User: The target is the DUF3783 domain-containing protein from Thermococcus, and the binder is an 84-residue minibinder.
Target sequence: MKLLLIGFTEEEIERIAKLGYPILPVPEHFRKLTLTEILERTTEDGNLDWTGERFVIMHDLDNEGIKRVIGDVRKLAEGRVIFATTTETNLSWTLEELLEELRREDEYFRAVREAKKQTRGKRGLFLDIGNVK
Starting binder sequence: NNRNENRYGGIALIFIEELEEALREVEAHEGLSEEERASFEAELEFLLSLFRQYRGDHPFPFSNEDVEEIEDLLARVYEAIRSR

Backbone model:
Amino acid sequence: MKLLLIGFTEEEIERIAKLGYPILPVPEHFRKLTLTEILERTTEDGNLDWTGERFVIMHDLDNEGIKRVIGDVRKLAEGRVIFATTTETNLSWTLEELLEELRREDEYFRAVREAKKQTRGKRGLFLDIGNVK
Amino acid sequence: NNRNENRYGGIALIFIEELEEALREVEAHEGLSEEERASFEAELEFLLSLFRQYRGDHPFPFSNEDVEEIEDLLARVYEAIRSR
């Protein structure tokens, strides 16, 4: 069980550390390592707030643990945080590949929700189904 | 435990289950007005349709804003059910 903290400031990391979960702050120079390689590392100095967004990657938790982490971290966050889990497949991805995919998917969901709000407000111009995969 | 091998990914599965339970409660509750029921069903089904798109072994990202939207909807649903 481990939480990878990407893009957080030192102050934010200190607040999250008080929750008592095993954490690993991830500096910029890990970006080309795979998640498997990163999970074998210990804390290193470096540029910690390098992504512009905040990610929490949860490793080896059950559903109750995932829900607890999300609830605890979001109470401490003062900005947008993207939560995800490690998977059998993404453990072999580099961190930068994973973050790019997470960013793309997050942007997609935001666009779909925004389009739905505008369609609803304009009396259901429903013909735009291109957001369905 | 094969949590990471779920069709929806771990985070999505948690919220899909909660949204599906709320939808069942809305559909079963006879005290809601037709307008309330239709509105809740539309919102719940919209979120379900989004989250069900993610299948397979890729992570499904959730932002704290997504969580807040889900929790707000669920709170509104269950408050309406309790008040009837």
All structures and binding effects discussed here are computed estimates, and no experiment has tested them. What happens to binding of the target when the binder carries three mutations together: alanine in place of Asp57, tyrosine in place of Phe60 and glutamate in place of Asn64?

Reply: Binding probably deteriorates, so the starting design remains the best design so far. In the loop before the third helix, Asp57 hydrogen-bonds to the target's Thr89, and its backbone bonds to Thr87; Ala57 keeps neither. Tyr60 stays against the target's Phe109 and adds a hydrogen bond to Arg113. At the start of the third helix, Asn64 bonds to the target's backbone at Gly79 and Val81, whereas Glu64 leaves both and leans on Arg74. The lost polar contacts may explain the result, but the binder also shifts, and the three effects can't be separated here.

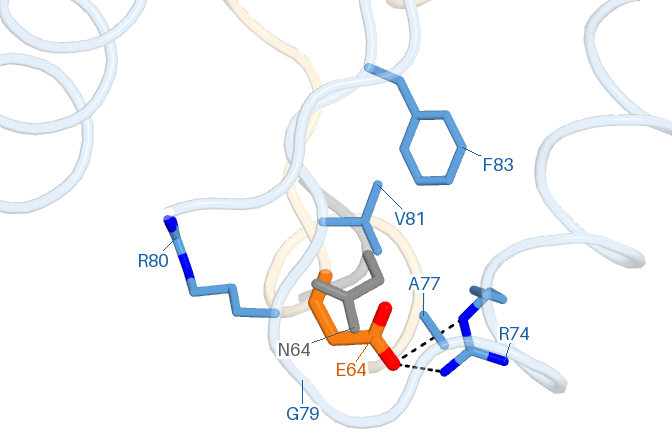
Glutamate in place of Asn64, with the old side chain gray, the new one orange and the target's residues, including Arg74, Gly79, Arg80 and Val81, in blue. Each close-up shows one of several predicted models, with close polar atoms joined by dashes; only those that persist from model to model count as bonds in the text.

User: If it isn't too much trouble, could you let me know whether phenylalanine in place of His58 is likely to hurt the interaction with the target?

Reply: No, the interaction probably stays the same, and the mutation is not carried forward. His58 sits in the loop before the third helix and only grazes the target's Thr87. Phe58 has no lasting contact at all. With so little to lose, a level result is unsurprising.

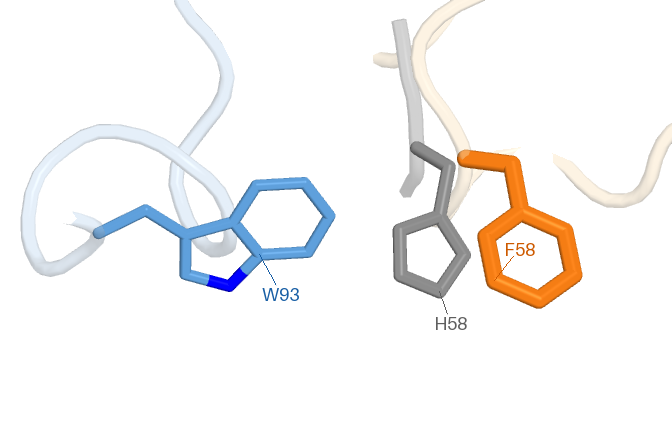
Phenylalanine in place of His58, with the target's Trp93 nearby.

User: Is binding impaired by leucine in place of Pro61?

Reply: Yes, it is probably impaired, and Pro61 stays. This loop residue rests against the target's Leu102 and Glu105. Leu61 keeps both and also reaches Ile82 and Asp106, so its own contacts grow. Meanwhile the neighboring Phe60 loses its contact with the target's Phe109. That lost aromatic contact may outweigh the gain, though the contacts don't settle it.

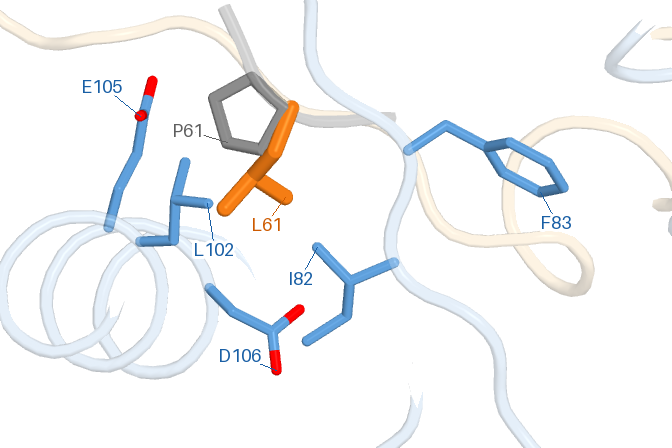
Leucine in place of Pro61, beside the target's Ile82, Leu102, Glu105 and Asp106.

User: May I ask you to tell me whether the mutant with alanine in place of Leu50, glutamine in place of Tyr54 and leucine in place of Glu68 binds the target less or more avidly than the best design so far?

Reply: Less avidly, by prediction, so none of the three is kept. Leu50, on the second helix, covers the target's Phe109 and Val112; Ala50 just grazes Phe109. Tyr54, in the loop that follows, touches Glu105 and Phe109 and hydrogen-bonds to Glu105, all of which Gln54 loses. Leu68, on the third helix, gains a contact with Arg74. The likely cost is lost nonpolar and aromatic surface, but the shares of the three mutations are unknown.

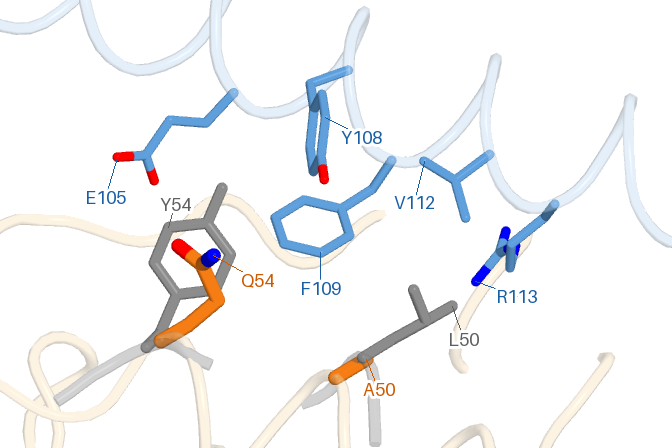
Alanine in place of Leu50 and glutamine in place of Tyr54, near the target's Glu105, Phe109 and Val112.

User: What happens to binding of the target when the binder carries tyrosine in place of Asn1?

Reply: Binding probably stays level, and the best design so far keeps Asn1. At the binder's loose front end, Asn1 has no lasting contact. Tyr1 settles against the target's Thr87 and Glu88, yet this brings no predicted benefit. Contacts at a chain end may simply count for little.

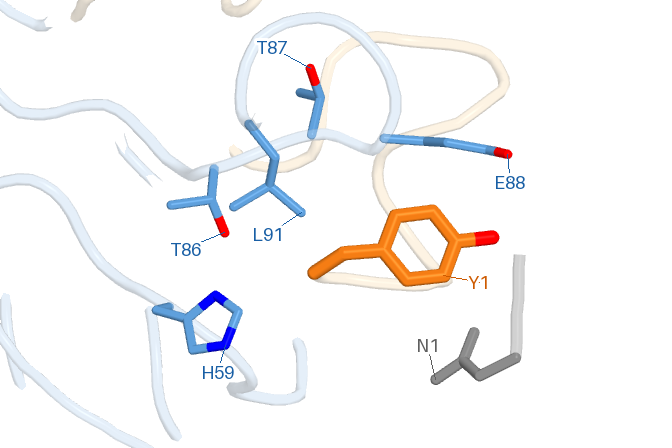
Tyrosine in place of Asn1, with the old binder laid onto the new pose, near the target's Thr87 and Glu88.

User: Could you let me know whether glutamate in place of Asn64, this time alone, is likely to hurt the interaction with the target?

Reply: Yes, it likely hurts it, and Asn64 stays. As in the triple mutant, Glu64 gives up the hydrogen bonds to the target's backbone at Gly79 and Val81 and turns to Arg74. Ser63 also loses its contact with Arg80. Asparagine's uncharged amide probably suits this backbone edge better than a carboxylate does. This mutation alone is thus expected to do harm, though that doesn't clear the other two in the triple mutant.

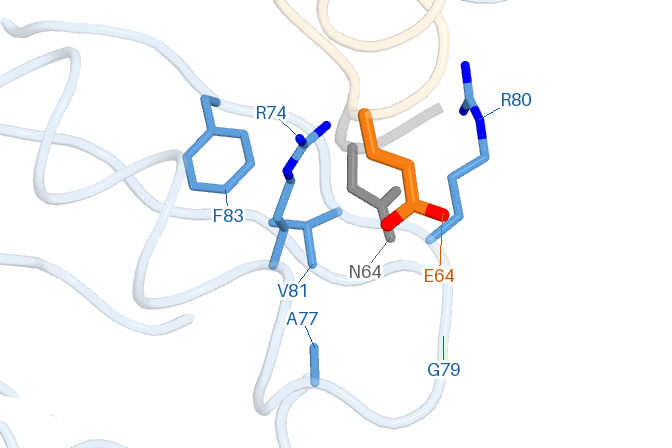
Glutamate in place of Asn64 as a single mutation, near the target's Arg74, Gly79, Arg80 and Val81.

User: Is binding impaired by leucine in place of Phe51 together with isoleucine in place of Phe62?

Reply: Not at all; it's probably enhanced, and this double mutant becomes the best design so far. Residue 51, on the second helix, has no lasting contact with the target before or after. Residue 62, in the loop leading into the third helix, keeps its backbone pairing with the target's Phe83. Elsewhere, Glu65 gains a contact with Arg80. These contacts hardly explain the improvement, and the two mutations can't be told apart.

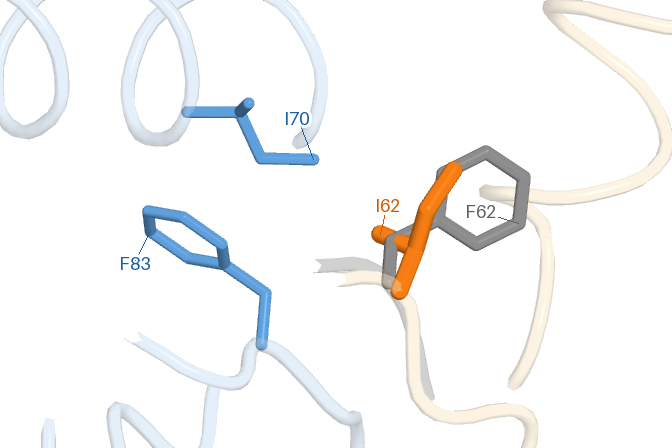
Isoleucine in place of Phe62, near the target's Ile70 and Phe83.

User: Does the mutant with aspartate in place of Glu68 bind the target less or more avidly than this new best?

Reply: About equally avidly, by prediction, so Glu68 stays. On the third helix, Glu68 only brushes the target's Arg74, while Asp68 forms a salt bridge with it. At the same time, Pro59 loses its contact with Leu102. The two changes may offset each other.

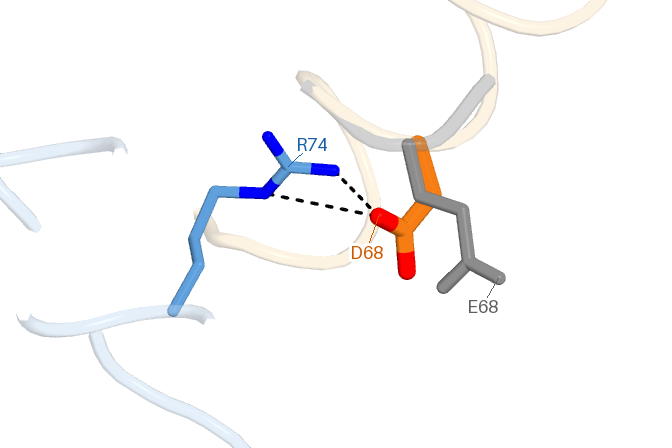
Aspartate in place of Glu68, near the target's Arg74.

User: What happens to binding when the binder carries glutamine in place of Asn6 and phenylalanine in place of Tyr8?

Reply: Binding probably stays level, and neither mutation is carried forward. Both residues lie in the loop before the first helix, and neither has a lasting contact with the target, before or after. Similar side chains swapped away from the interface would be expected to matter little.

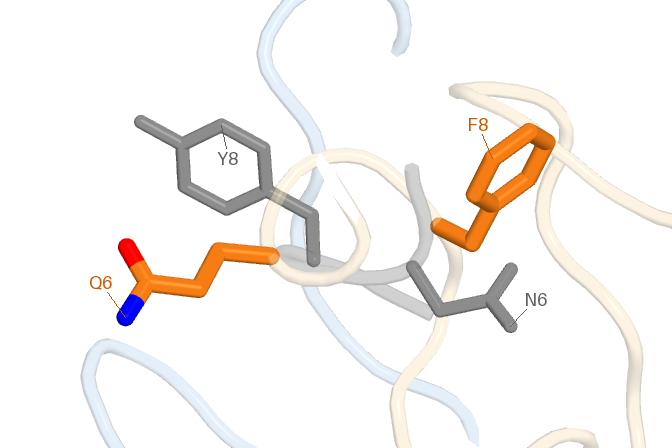
Glutamine in place of Asn6 and phenylalanine in place of Tyr8, with the old binder laid onto the new pose and no target residue close enough to be drawn.

User: Is proline in place of Gly10 likely to hurt the interaction with the target?

Reply: No, it should actually help, and Pro10 joins the best design so far. At the start of the first helix, Gly10 just grazes the target's Asn63 and Ile66. Pro10 rests firmly on Ile66, probably because its ring offers nonpolar surface that glycine lacks. His58 also gains a contact with Glu105, while Pro59 loses one with Leu102.

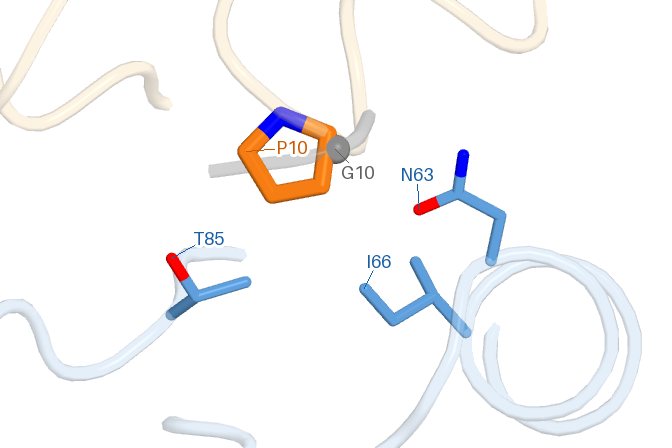
Proline in place of Gly10, near the target's Asn63, Ile66 and Thr85.

User: Is binding impaired by tyrosine in place of Gln53 together with arginine in place of Ile62?

Reply: Yes, and by a wide margin according to the prediction, so both are dropped. Gln53, on the second helix, has only a glancing contact with the target's Tyr108, and Tyr53 has none. Arg62 keeps the backbone pairing with Phe83, but His58 loses Glu105 and Asn64 loses its packing against Val81. A long, charged side chain may fit poorly where isoleucine sat, although the pair was not split.

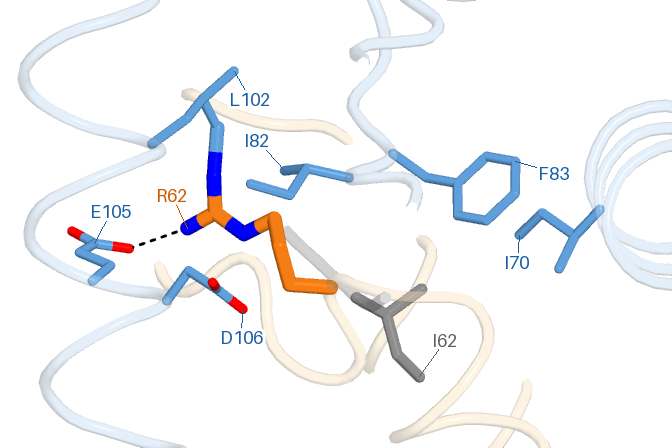
Arginine in place of Ile62, near the target's Ile70, Phe83, Leu102 and Glu105.

User: Does the mutant with methionine in place of Phe60 bind less or more avidly than the best design so far?

Reply: Equally avidly, as far as the prediction can tell, and Phe60 stays. In the current best, this loop residue makes only slight contact with the target's Phe83 and Ala84. Met60 does the same and also brushes Leu102 and Glu105. His58 loses Glu105, and Ser63 loses its hydrogen bond to Arg80. Why those losses cost nothing overall isn't clear from the contacts.

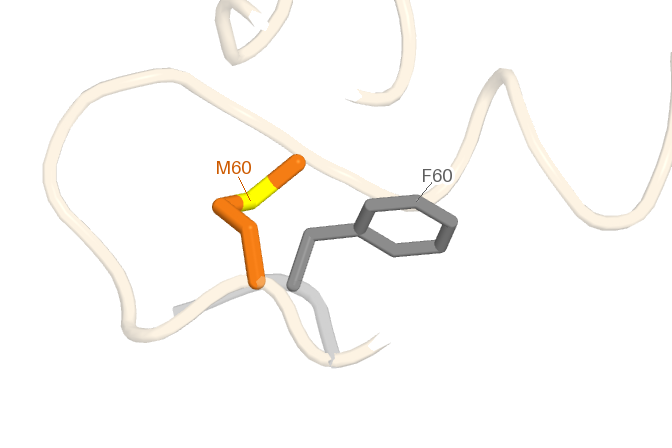
Methionine in place of Phe60, with no target residue close enough to be drawn.

User: What happens to binding when the binder carries arginine in place of His58, tyrosine in place of Glu65 and alanine in place of Val67?

Reply: Binding probably improves, and all three mutations enter the best design so far. In the loop, His58 hydrogen-bonds to the target's Glu105; Arg58 forms a salt bridge with it instead. On the third helix, Glu65 gives up its salt bridge with Arg80, but Tyr65 lies against both Gly79 and Arg80. Ala67 barely reaches Ile70 and Arg74, which Val67 covered. Leu51 and Phe60 both gain the target's Phe109. The opposite charges at Arg58 and Glu105 may help, but the three mutations came together.

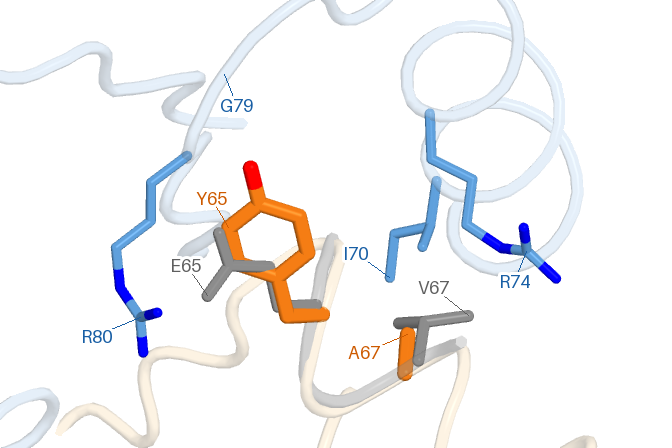
Tyrosine in place of Glu65 and alanine in place of Val67, near the target's Ile70, Arg74, Gly79 and Arg80.

User: Is leucine in place of Ile14, combined with alanine in place of Leu50, likely to hurt the interaction?

Reply: Yes, it likely hurts it, so the best design so far is unchanged. On the first helix, Ile14 touches the target's Asn63, Ile66 and Lys67, and Leu14 holds only Lys67. On the second, Ala50 keeps Phe109 but loses Val112. Glu69 also loses its salt bridge with Lys117. Less nonpolar coverage on two helices is a plausible cause, with the shares unknown.

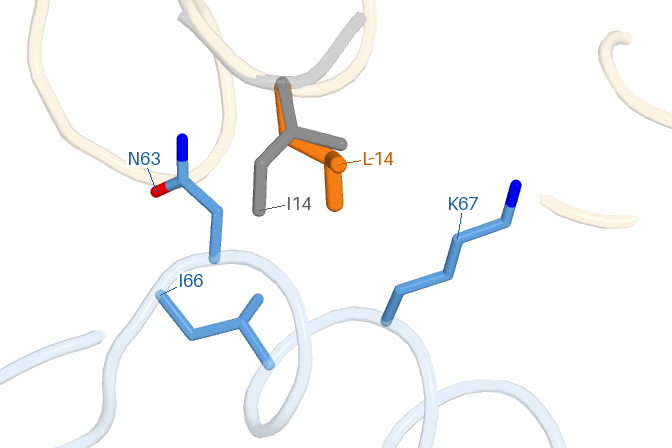
Leucine in place of Ile14, near the target's Asn63, Ile66 and Lys67.

User: Is binding impaired by methionine in place of Arg58?

Reply: Yes, probably impaired, and Arg58 stays. Met58 loses the salt bridge with the target's Glu105 and only skims Thr87. Tyr54 drops its hydrogen bond to Glu105 too, and Pro10 and Leu51 lose their contacts. Methionine has no charge to offer Glu105, which probably matters here.

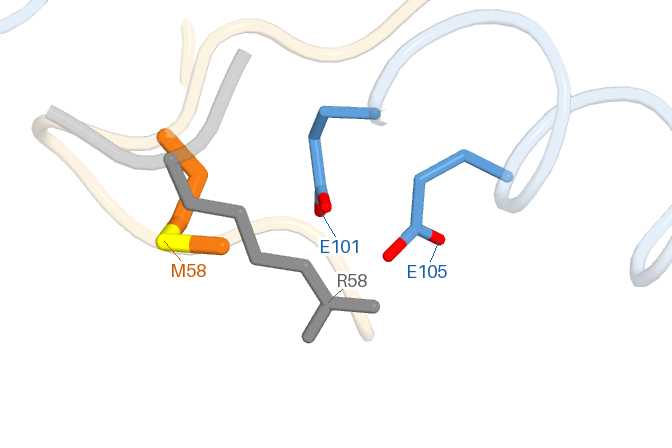
Methionine in place of Arg58, near the target's Glu101 and Glu105.

User: Does the mutant with serine in place of Tyr54 and histidine in place of Tyr65 bind less or more avidly than the best design so far?

Reply: Less avidly, by prediction, and both tyrosines remain. Ser54 is too small to keep Tyr54's contact and hydrogen bond with the target's Glu105. His65 still touches Arg80 but leaves Gly79. Asp66 also loses its salt bridge with Arg80. The loss of tyrosine's larger surface may be to blame, at one position or both.

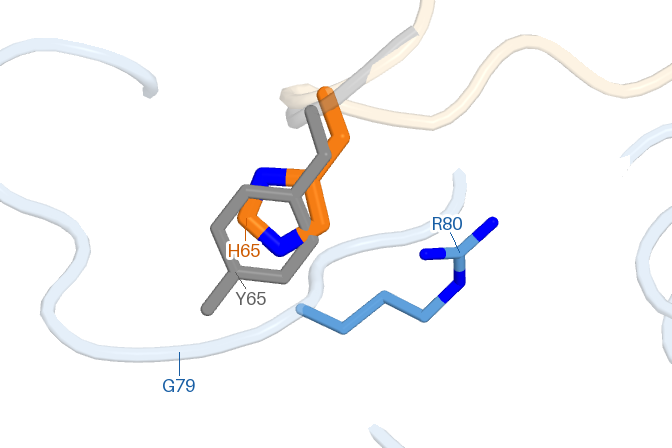
Histidine in place of Tyr65, near the target's Gly79 and Arg80.

User: What happens to binding when the binder carries methionine in place of Ile62?

Reply: Binding probably deteriorates, and Ile62 stays. Met62 keeps the backbone pairing with the target's Phe83, so the trouble lies elsewhere: Pro10 loses Ile66, and Leu51 loses Phe109. The longer, more flexible side chain may disturb the fit around it.

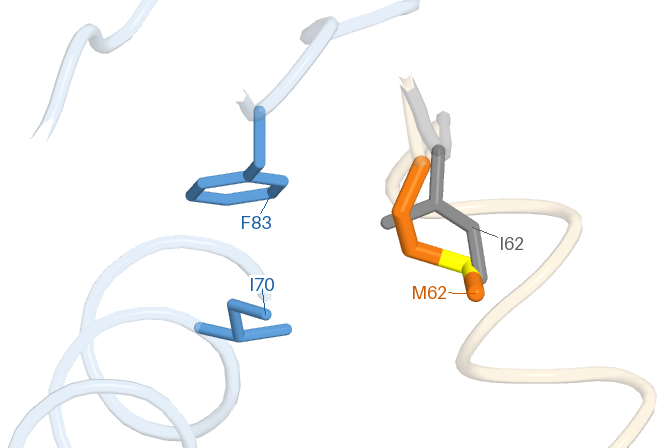
Methionine in place of Ile62, near the target's Ile70 and Phe83.

User: Which design is the best overall, and what does this target want from a binder?

Reply: The overall best carries Pro10, Leu51, Arg58, Ile62, Tyr65 and Ala67, and is predicted to bind far better than the start.
Best binder sequence: NNRNENRYGPIALIFIEELEEALREVEAHEGLSEEERASFEAELEFLLSLLRQYRGDRPFPISNYDAEEIEDLLARVYEAIRSR

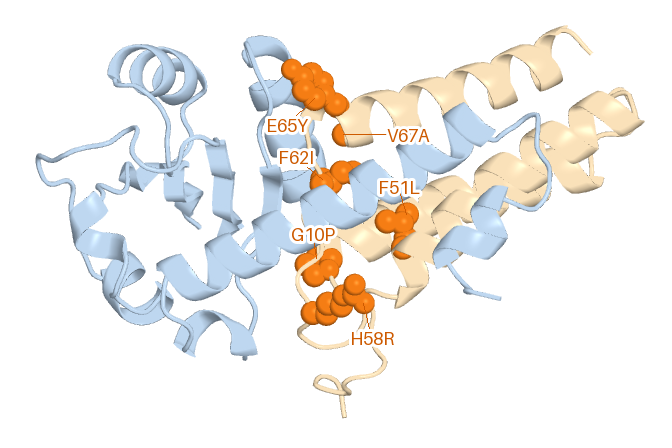
The whole complex, with the target pale blue, the binder pale orange and the side chains that differ from the start shown as orange spheres.

The predictions favor nonpolar side chains on the first two helices. Pro10, Ile11 and Ile14 cover the target's Met58, Ile66 and Ala84, while Phe46, Leu50 and Leu51 cover Phe109 and Val112. Trimming Leu50 to alanine looks unwise, though it was only tried alongside other mutations.

Around the target's Glu105, they favor Arg58 for its charge and, less certainly, Tyr54. Pro61 is preferred to leucine. Position 62 seems to want isoleucine: methionine alone is predicted to weaken binding, and arginine appeared in the worst mutant.

At the target's Gly79 to Val81 edge, Asn64 is best left alone, since glutamate loses its backbone hydrogen bonds. Tyr65 beside it looks useful but was never isolated. Acids at 18, 66 and 69 face the target's Lys67, Arg80, Arg113 and Lys117, a sensible pairing of charges that no mutation tested directly. Positions 1 and 68 seem tolerant of the single changes tried, as does 60 of methionine.